Client: A tryptophan stands out on a helix of my target, the bacterial small CPxCG-related zinc finger protein. How might a nanobody engage the surface around it?
The target sequence: MNRIDRAFDTRPDLEREWLQDNTWCDACGEADLGMTSPYEYEQDGRIYVEGQCRRCGRQVRSEVKVENAG
The starting nanobody: QVQLQESGGGLVQAGGSLRLSCAASGRPISEMSIGWFRQAPGKEREFVATVNPSNNLMVYADFVKGRFTLSRDNAKNMVYLQMNSLKPEDTAVYYCGAKENRFLVNVPKPDWYWGQGTQVTVSS

This is the structural model for those sequences.
Amino acid sequence: MNRIDRAFDTRPDLEREWLQDNTWCDACGEADLGMTSPYEYEQDGRIYVEGQCRRCGRQVRSEVKVENAG
Amino acid sequence: QVQLQESGGGLVQAGGSLRLSCAASGRPISEMSIGWFRQAPGKEREFVATVNPSNNLMVYADFVKGRFTLSRDNAKNMVYLQMNSLKPEDTAVYYCGAKENRFLVNVPKPDWYWGQGTQVTVSS
Repeated sequence: MNRIDRAFDTRPDLEREWLQDNTWCDACGEADLGMTSPYEYEQDGRIYVEGQCRRCGRQVRSEVKVENAG
Repeated sequence: QVQLQESGGGLVQAGGSLRLSCAASGRPISEMSIGWFRQAPGKEREFVATVNPSNNLMVYADFVKGRFTLSRDNAKNMVYLQMNSLKPEDTAVYYCGAKENRFLVNVPKPDWYWGQGTQVTVSS
């Protein structure tokens, strides 16, 4: 399985903020704690943003969909 | 204020599909982060998926693994969750949730508005 790096920092500011804030931490059992050090990549046709939970430091990951332009 | 009403839950065999609906009123879904959570007996409420109201950017919990699809119809003020390839561990009460879509440093997180929930039971 190969990861293809994506340029998270090229996303508009509000998208980056939203992706970093709208997280789920399994270890804490809580939504919206946020993540630090976001890293975006594609794997197996899916886009992920992952980082560390702002409360507990455990790794958190979200699958991001960018389709369906409304 | 915001009111949320879920529907579409039921009993389904493993491998089956269900489509959940959430009817929102009081405020357009185009102004809110809105999505789905679930809660199994004895567990905490767990995130499933949320959509950004401004650009349809969506985030899904890792356990979804492409099996669920969030969508919405702004004109009808409806949000949907298409659930495919259901497993017994997906058994839970599913809640539609909404919150104001904002980020400000040092401001308390906005409270979530919740619906009453709809039961999904997946039999083996």

Consultant: That is Trp18, with numbering sequential along each chain rather than by an antibody scheme. All structures and binding outcomes here come from a computer model, not from measurement. Each trial is compared with the incumbent, the best design so far.

Client: The first trial is M58W/N101M/K109R. How does it fare?

Consultant: By the model, it is far less likely to bind. In the starting design, CDR2's Met58 pairs its backbone with target Lys65, while in CDR3 Asn101 hydrogen-bonds to target Trp18 and Lys109 only grazes target Glu30 and Asp32. The variant cannot be placed reliably. Methionine probably forfeits the Trp18 bond, but the substitutions' effects are inseparable here.

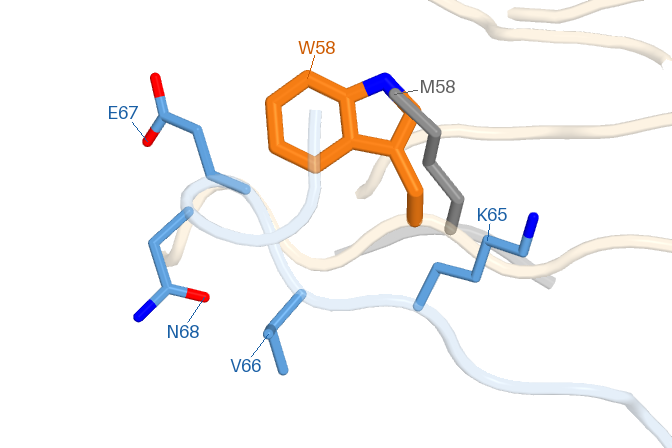
M58W near target Lys65 and Glu67, with the old side chain gray, the new one orange and target residues blue. Only one of the repeated predictions is pictured each time, with dashes for its possible hydrogen bonds; the description keeps to bonds found in a majority of the models.

Client: What about L57P/K99Y/F103W?

Consultant: Predicted binding becomes much less likely, with no dependable complex. Binder Leu57 originally rests against target Glu15, Trp18, Leu19 and Val64, and Phe103 against target Glu17 and Asp21. Binder Lys99 hydrogen-bonds to target Asn22 and forms a salt bridge with Asp32. Tyrosine lacks that charge, and proline may distort CDR2.

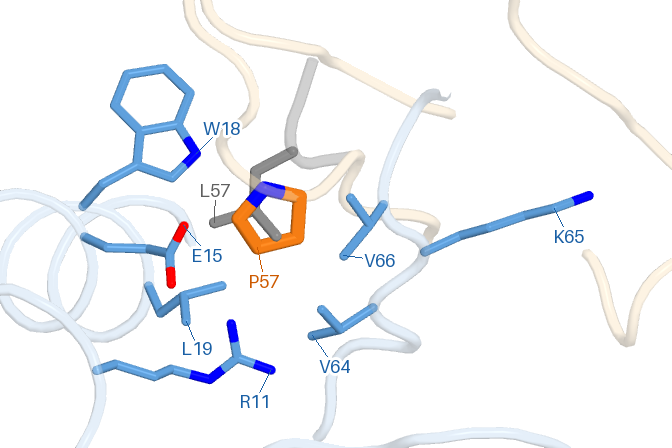
L57P among target Glu15, Trp18, Leu19 and Val64.

Client: And V51L/N52I/L57M, all in CDR2?

Consultant: The model rates it less likely to bind. Position 51 loses its faint touch on target Trp18, and Ile52 meets that ring as asparagine does. Met57 keeps leucine's other neighbors but misses Trp18. Framework Phe37 and Phe47 also leave target Ala31 and Trp24, which suggests the nanobody sits differently.

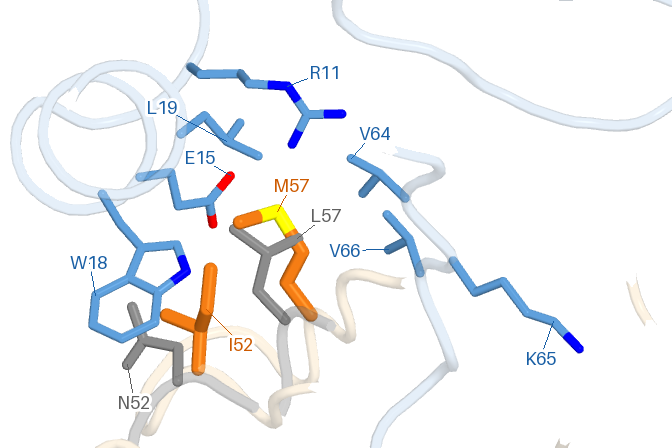
L57M and N52I around target Trp18, Leu19 and Val64.

Client: How does S33L/N52R/N101D do?

Consultant: It is far less likely to bind in the model, and its placement is uncertain. CDR1's Ser33, Asn52 and Asn101 all start in contact with target Trp18, the serine through a hydrogen bond. Added bulk and charge may crowd this cluster.

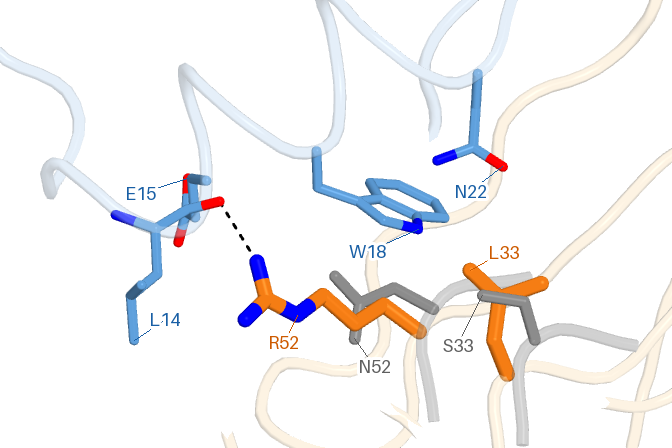
N52R and S33L near target Glu15, Trp18 and Asn22.

Client: What happens with L57Q/M58Y/V59Y?

Consultant: The computed chance of binding drops steeply, and no trustworthy arrangement emerges. Binder Val59 normally lies against target Trp18 and Ser62, near Leu57's largely hydrophobic patch. A polar glutamine and bulky tyrosines plausibly fit this stretch poorly.

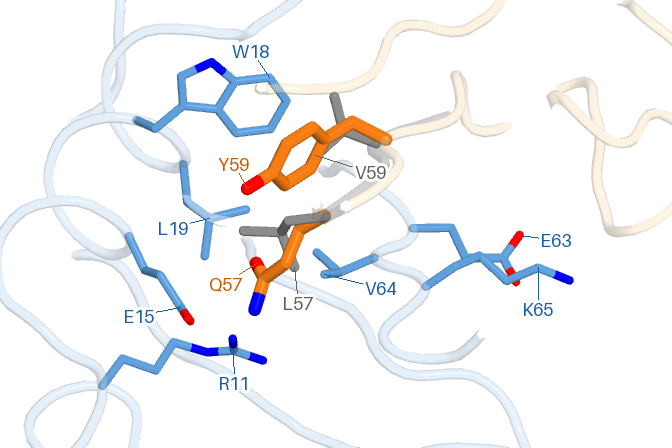
L57Q and V59Y, overlaid on the earlier pose, near target Trp18, Leu19 and Val64.

Client: Suppose the only substitution is K99N.

Consultant: That makes binding less likely, the model says. Asn99 holds no stable contact, so the links to target Asn22 and Asp32 vanish. Lysine's reach and positive charge apparently matter, and a new contact between binder Asn55 and target Glu15 does not compensate.

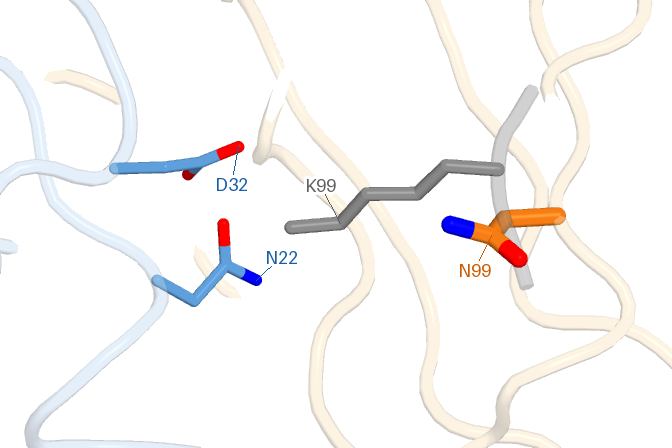
K99N with target Asn22 and Asp32.

Client: What comes of S33P/F103Y?

Consultant: A design predicted to be much less likely to bind, with no clear binding mode. Proline removes the hydroxyl that bonds to target Trp18 and constrains CDR1. Tyrosine adds a hydroxyl near the acidic target Glu17 and Asp21. This trial alone cannot separate them.

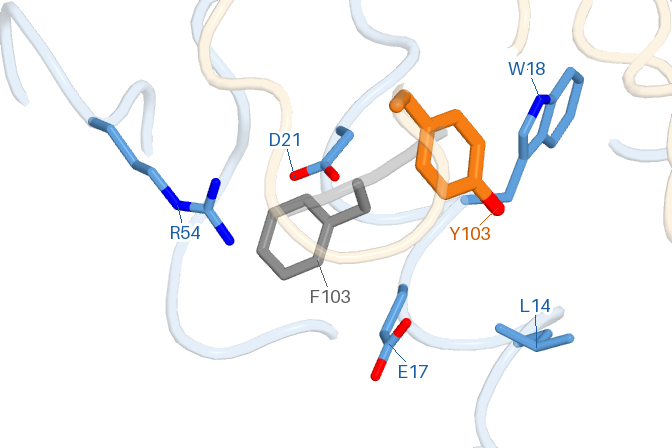
F103Y, overlaid on the earlier pose, near target Glu17, Trp18 and Asp21.

Client: And L57P/N101I?

Consultant: Binding is far less likely by the model, which cannot settle on a complex. Both positions originally touch target Trp18. Proline gives up leucine's hydrophobic reach, and isoleucine cannot make asparagine's side-chain hydrogen bond, so either could be responsible.

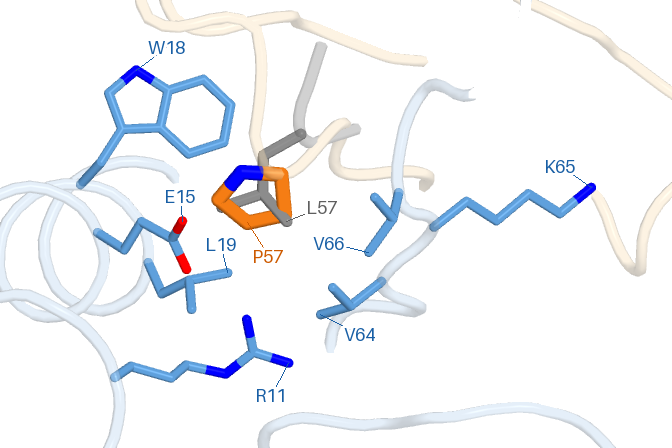
L57P beside target Glu15, Trp18, Leu19 and Val64.

Client: What does S33N/M58W do?

Consultant: It leaves the nanobody far less likely to bind, according to the model, and its position unresolved. Asparagine may be too large beside target Trp18, or tryptophan may disturb the backbone pairing with target Lys65. The starting design remains the incumbent.

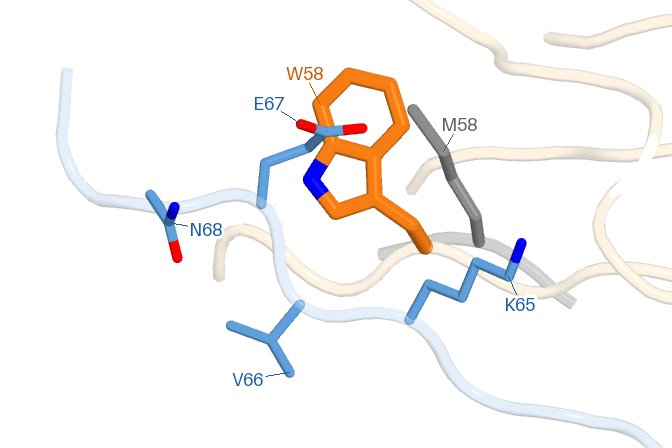
M58W alongside target Lys65, Val66 and Glu67.

Client: How about T50N?

Consultant: This one is more likely to bind, by the model, and becomes the incumbent. CDR2's Thr50 only brushes target Trp18 and Asn22, whereas Asn50 hydrogen-bonds to Asn22, presumably because its amide reaches farther. Binder Asp62 also settles against target Arg61. Ser33 loses its bond to Trp18, so that bond appears dispensable.

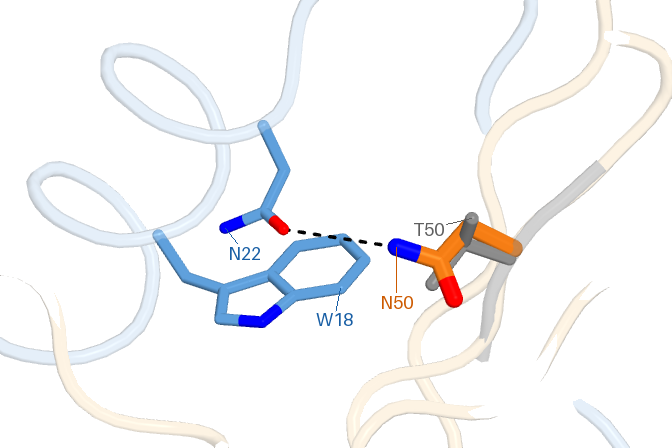
T50N with target Trp18 and Asn22.

Client: What does N56G/V105P do on that background?

Consultant: The model finds it more likely to bind, so both substitutions carry forward. Gly56 keeps the backbone hydrogen bond to target Glu67 while shedding asparagine's side-chain contact, and binder Met58 now leans on target Lys65. Neither residue at CDR3 position 105 steadily touches the target. Glycine may ease a turn and proline may stiffen a loop, but the contacts don't establish why the pair helps.

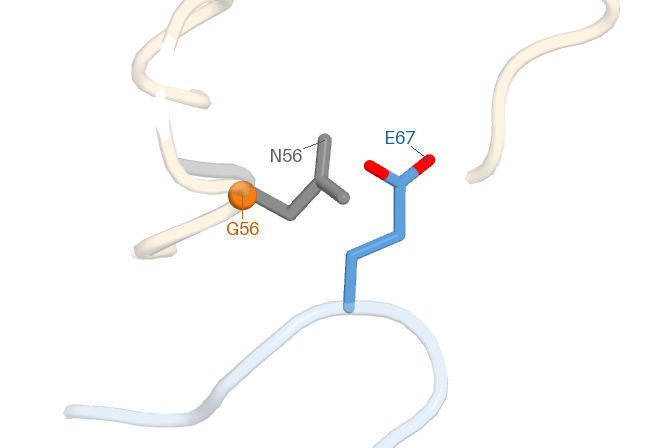
N56G beside target Glu67.

Client: And K109R alone?

Consultant: It is about as likely to bind as the incumbent in the model, and is not kept. Binder Lys109 now forms a salt bridge with target Glu30. Arginine preserves it and shifts a backbone hydrogen bond from target Ala31 to Asp32, but approaches the positive target Arg55. Either cation seems to serve.

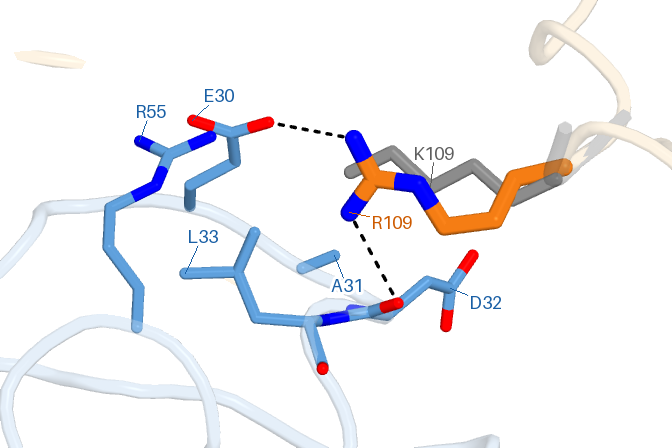
K109R near target Glu30, Ala31, Asp32 and Arg55.

Client: What about F103Y alone?

Consultant: The predicted likelihood of binding is essentially unchanged, and the incumbent stays. Its Phe103 touches target Trp18, while Tyr103 touches Asp21 with no new hydrogen bond. This tolerance points toward S33P as the earlier pair's problem, though the background differs.

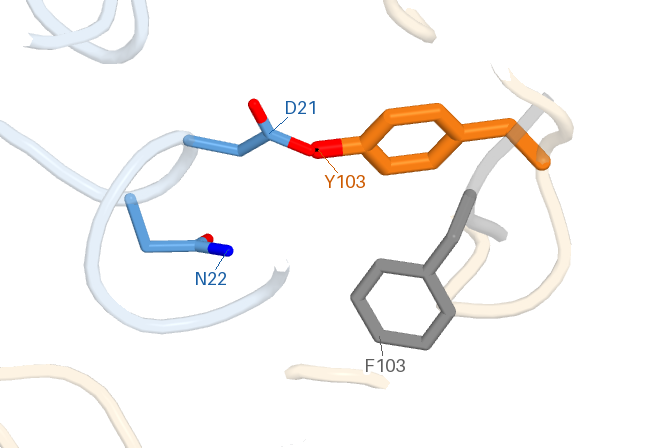
F103Y near target Asp21 and Asn22, with the old binder overlaid on the new pose.

Client: How does M58I/L104Y/N106G fare?

Consultant: It is more likely to bind, the model predicts, and takes over as incumbent. Ile58 retains the backbone bond to target Lys65 and the contact with Glu67, though its side chain leaves Lys65. CDR3 positions 104 and 106 make no lasting target contact before or after. Isoleucine favors strand geometry, which may help, but credit belongs to the set.

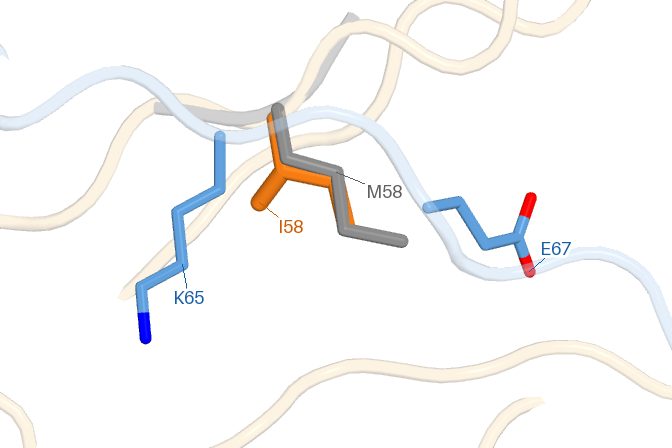
M58I with target Lys65 and Glu67.

Client: And N52H/I58R?

Consultant: Far less likely to bind, by the model. His52 still meets target Trp18, and Arg58 keeps the backbone pairing while touching target Lys65 and Glu67. Binder Lys109, however, loses its salt bridge to target Glu30. Histidine's bulk or arginine's charge may shift the fit, but the local contacts hardly explain so large a drop.

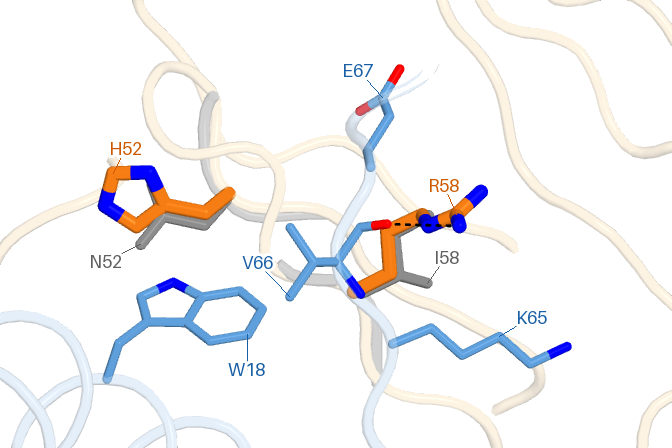
I58R and N52H near target Trp18, Lys65 and Glu67.

Client: What about N50T/I58M?

Consultant: Restoring these starting residues makes predicted binding less likely. Thr50 touches target Trp18 but loses asparagine's bond to Asn22. Met58 regains side-chain contact with target Lys65 and Ser33 its bond to Trp18, without making up the difference. That agrees with T50N's benefit, but leaves position 58's share open.

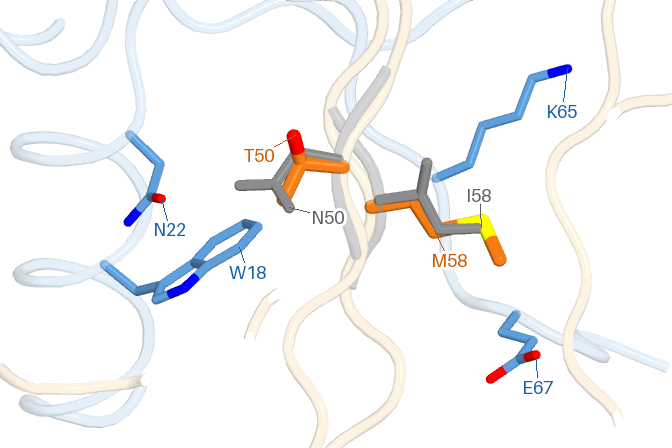
I58M and N50T near target Trp18, Asn22, Lys65 and Glu67.

Client: And G56I/K99R?

Consultant: The model makes it much less likely to bind. Ile56 keeps the backbone bond to target Glu67 and adds contact with Val66. Arg99 keeps the salt bridge to target Asp32 but loses Asn22, while binder Asn50 and Phe103 slip off target Trp18 and Asp21. Charge alone may be insufficient at 99, or isoleucine may strain a turn suited to glycine.

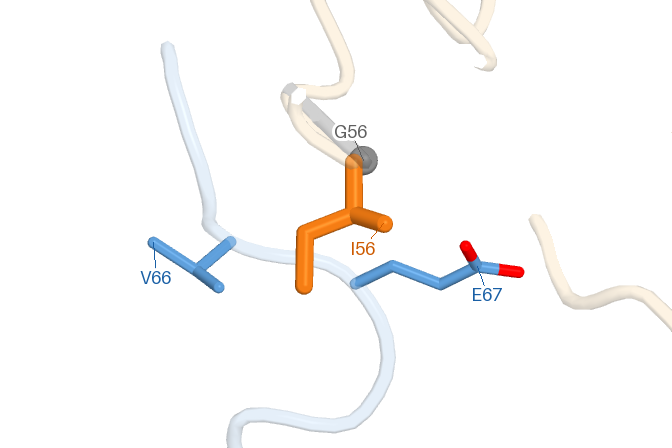
G56I beside target Val66 and Glu67.

Client: Which design is best overall?

Consultant: The one carrying T50N/N56G/M58I/L104Y/V105P/N106G, which the model places confidently and rates far more likely to bind than the start.
Its sequence: QVQLQESGGGLVQAGGSLRLSCAASGRPISEMSIGWFRQAPGKEREFVANVNPSNGLIVYADFVKGRFTLSRDNAKNMVYLQMNSLKPEDTAVYYCGAKENRFYPGVPKPDWYWGQGTQVTVSS

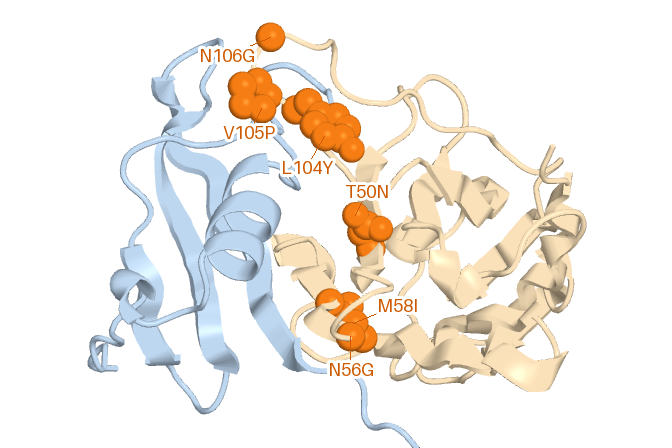
The final complex, with the target pale blue, the binder pale orange and side chains that differ from the start as orange spheres.

Client: So what does this target want from a binder?

Consultant: The predictions favor surrounding target Trp18 with compact polar and aliphatic side chains: binder Asn50, Asn52, Leu57, Val59 and Asn101. Asn50 also bonds to target Asn22, the clearest individual gain. Binder Gly56, Ile58 and Tyr60 pair their backbones with target Glu67, Lys65 and Glu63.

They also favor complementary charge: lysine at binder 99 for target Asp32 and Asn22, and lysine or arginine at 109 for target Glu30. Position 103 accepts phenylalanine or tyrosine. The framework contributes untested contacts, including Phe47 against target Trp24 and salt bridges from Asp62 and Arg72 to target Arg61 and Glu67.

The predictions argue against replacing Lys99, crowding the target's Trp18, putting proline at binder 33 or 57, and placing large aromatics or arginine at 58. Most of those warnings come from combined substitutions, so they are less certain for any one position.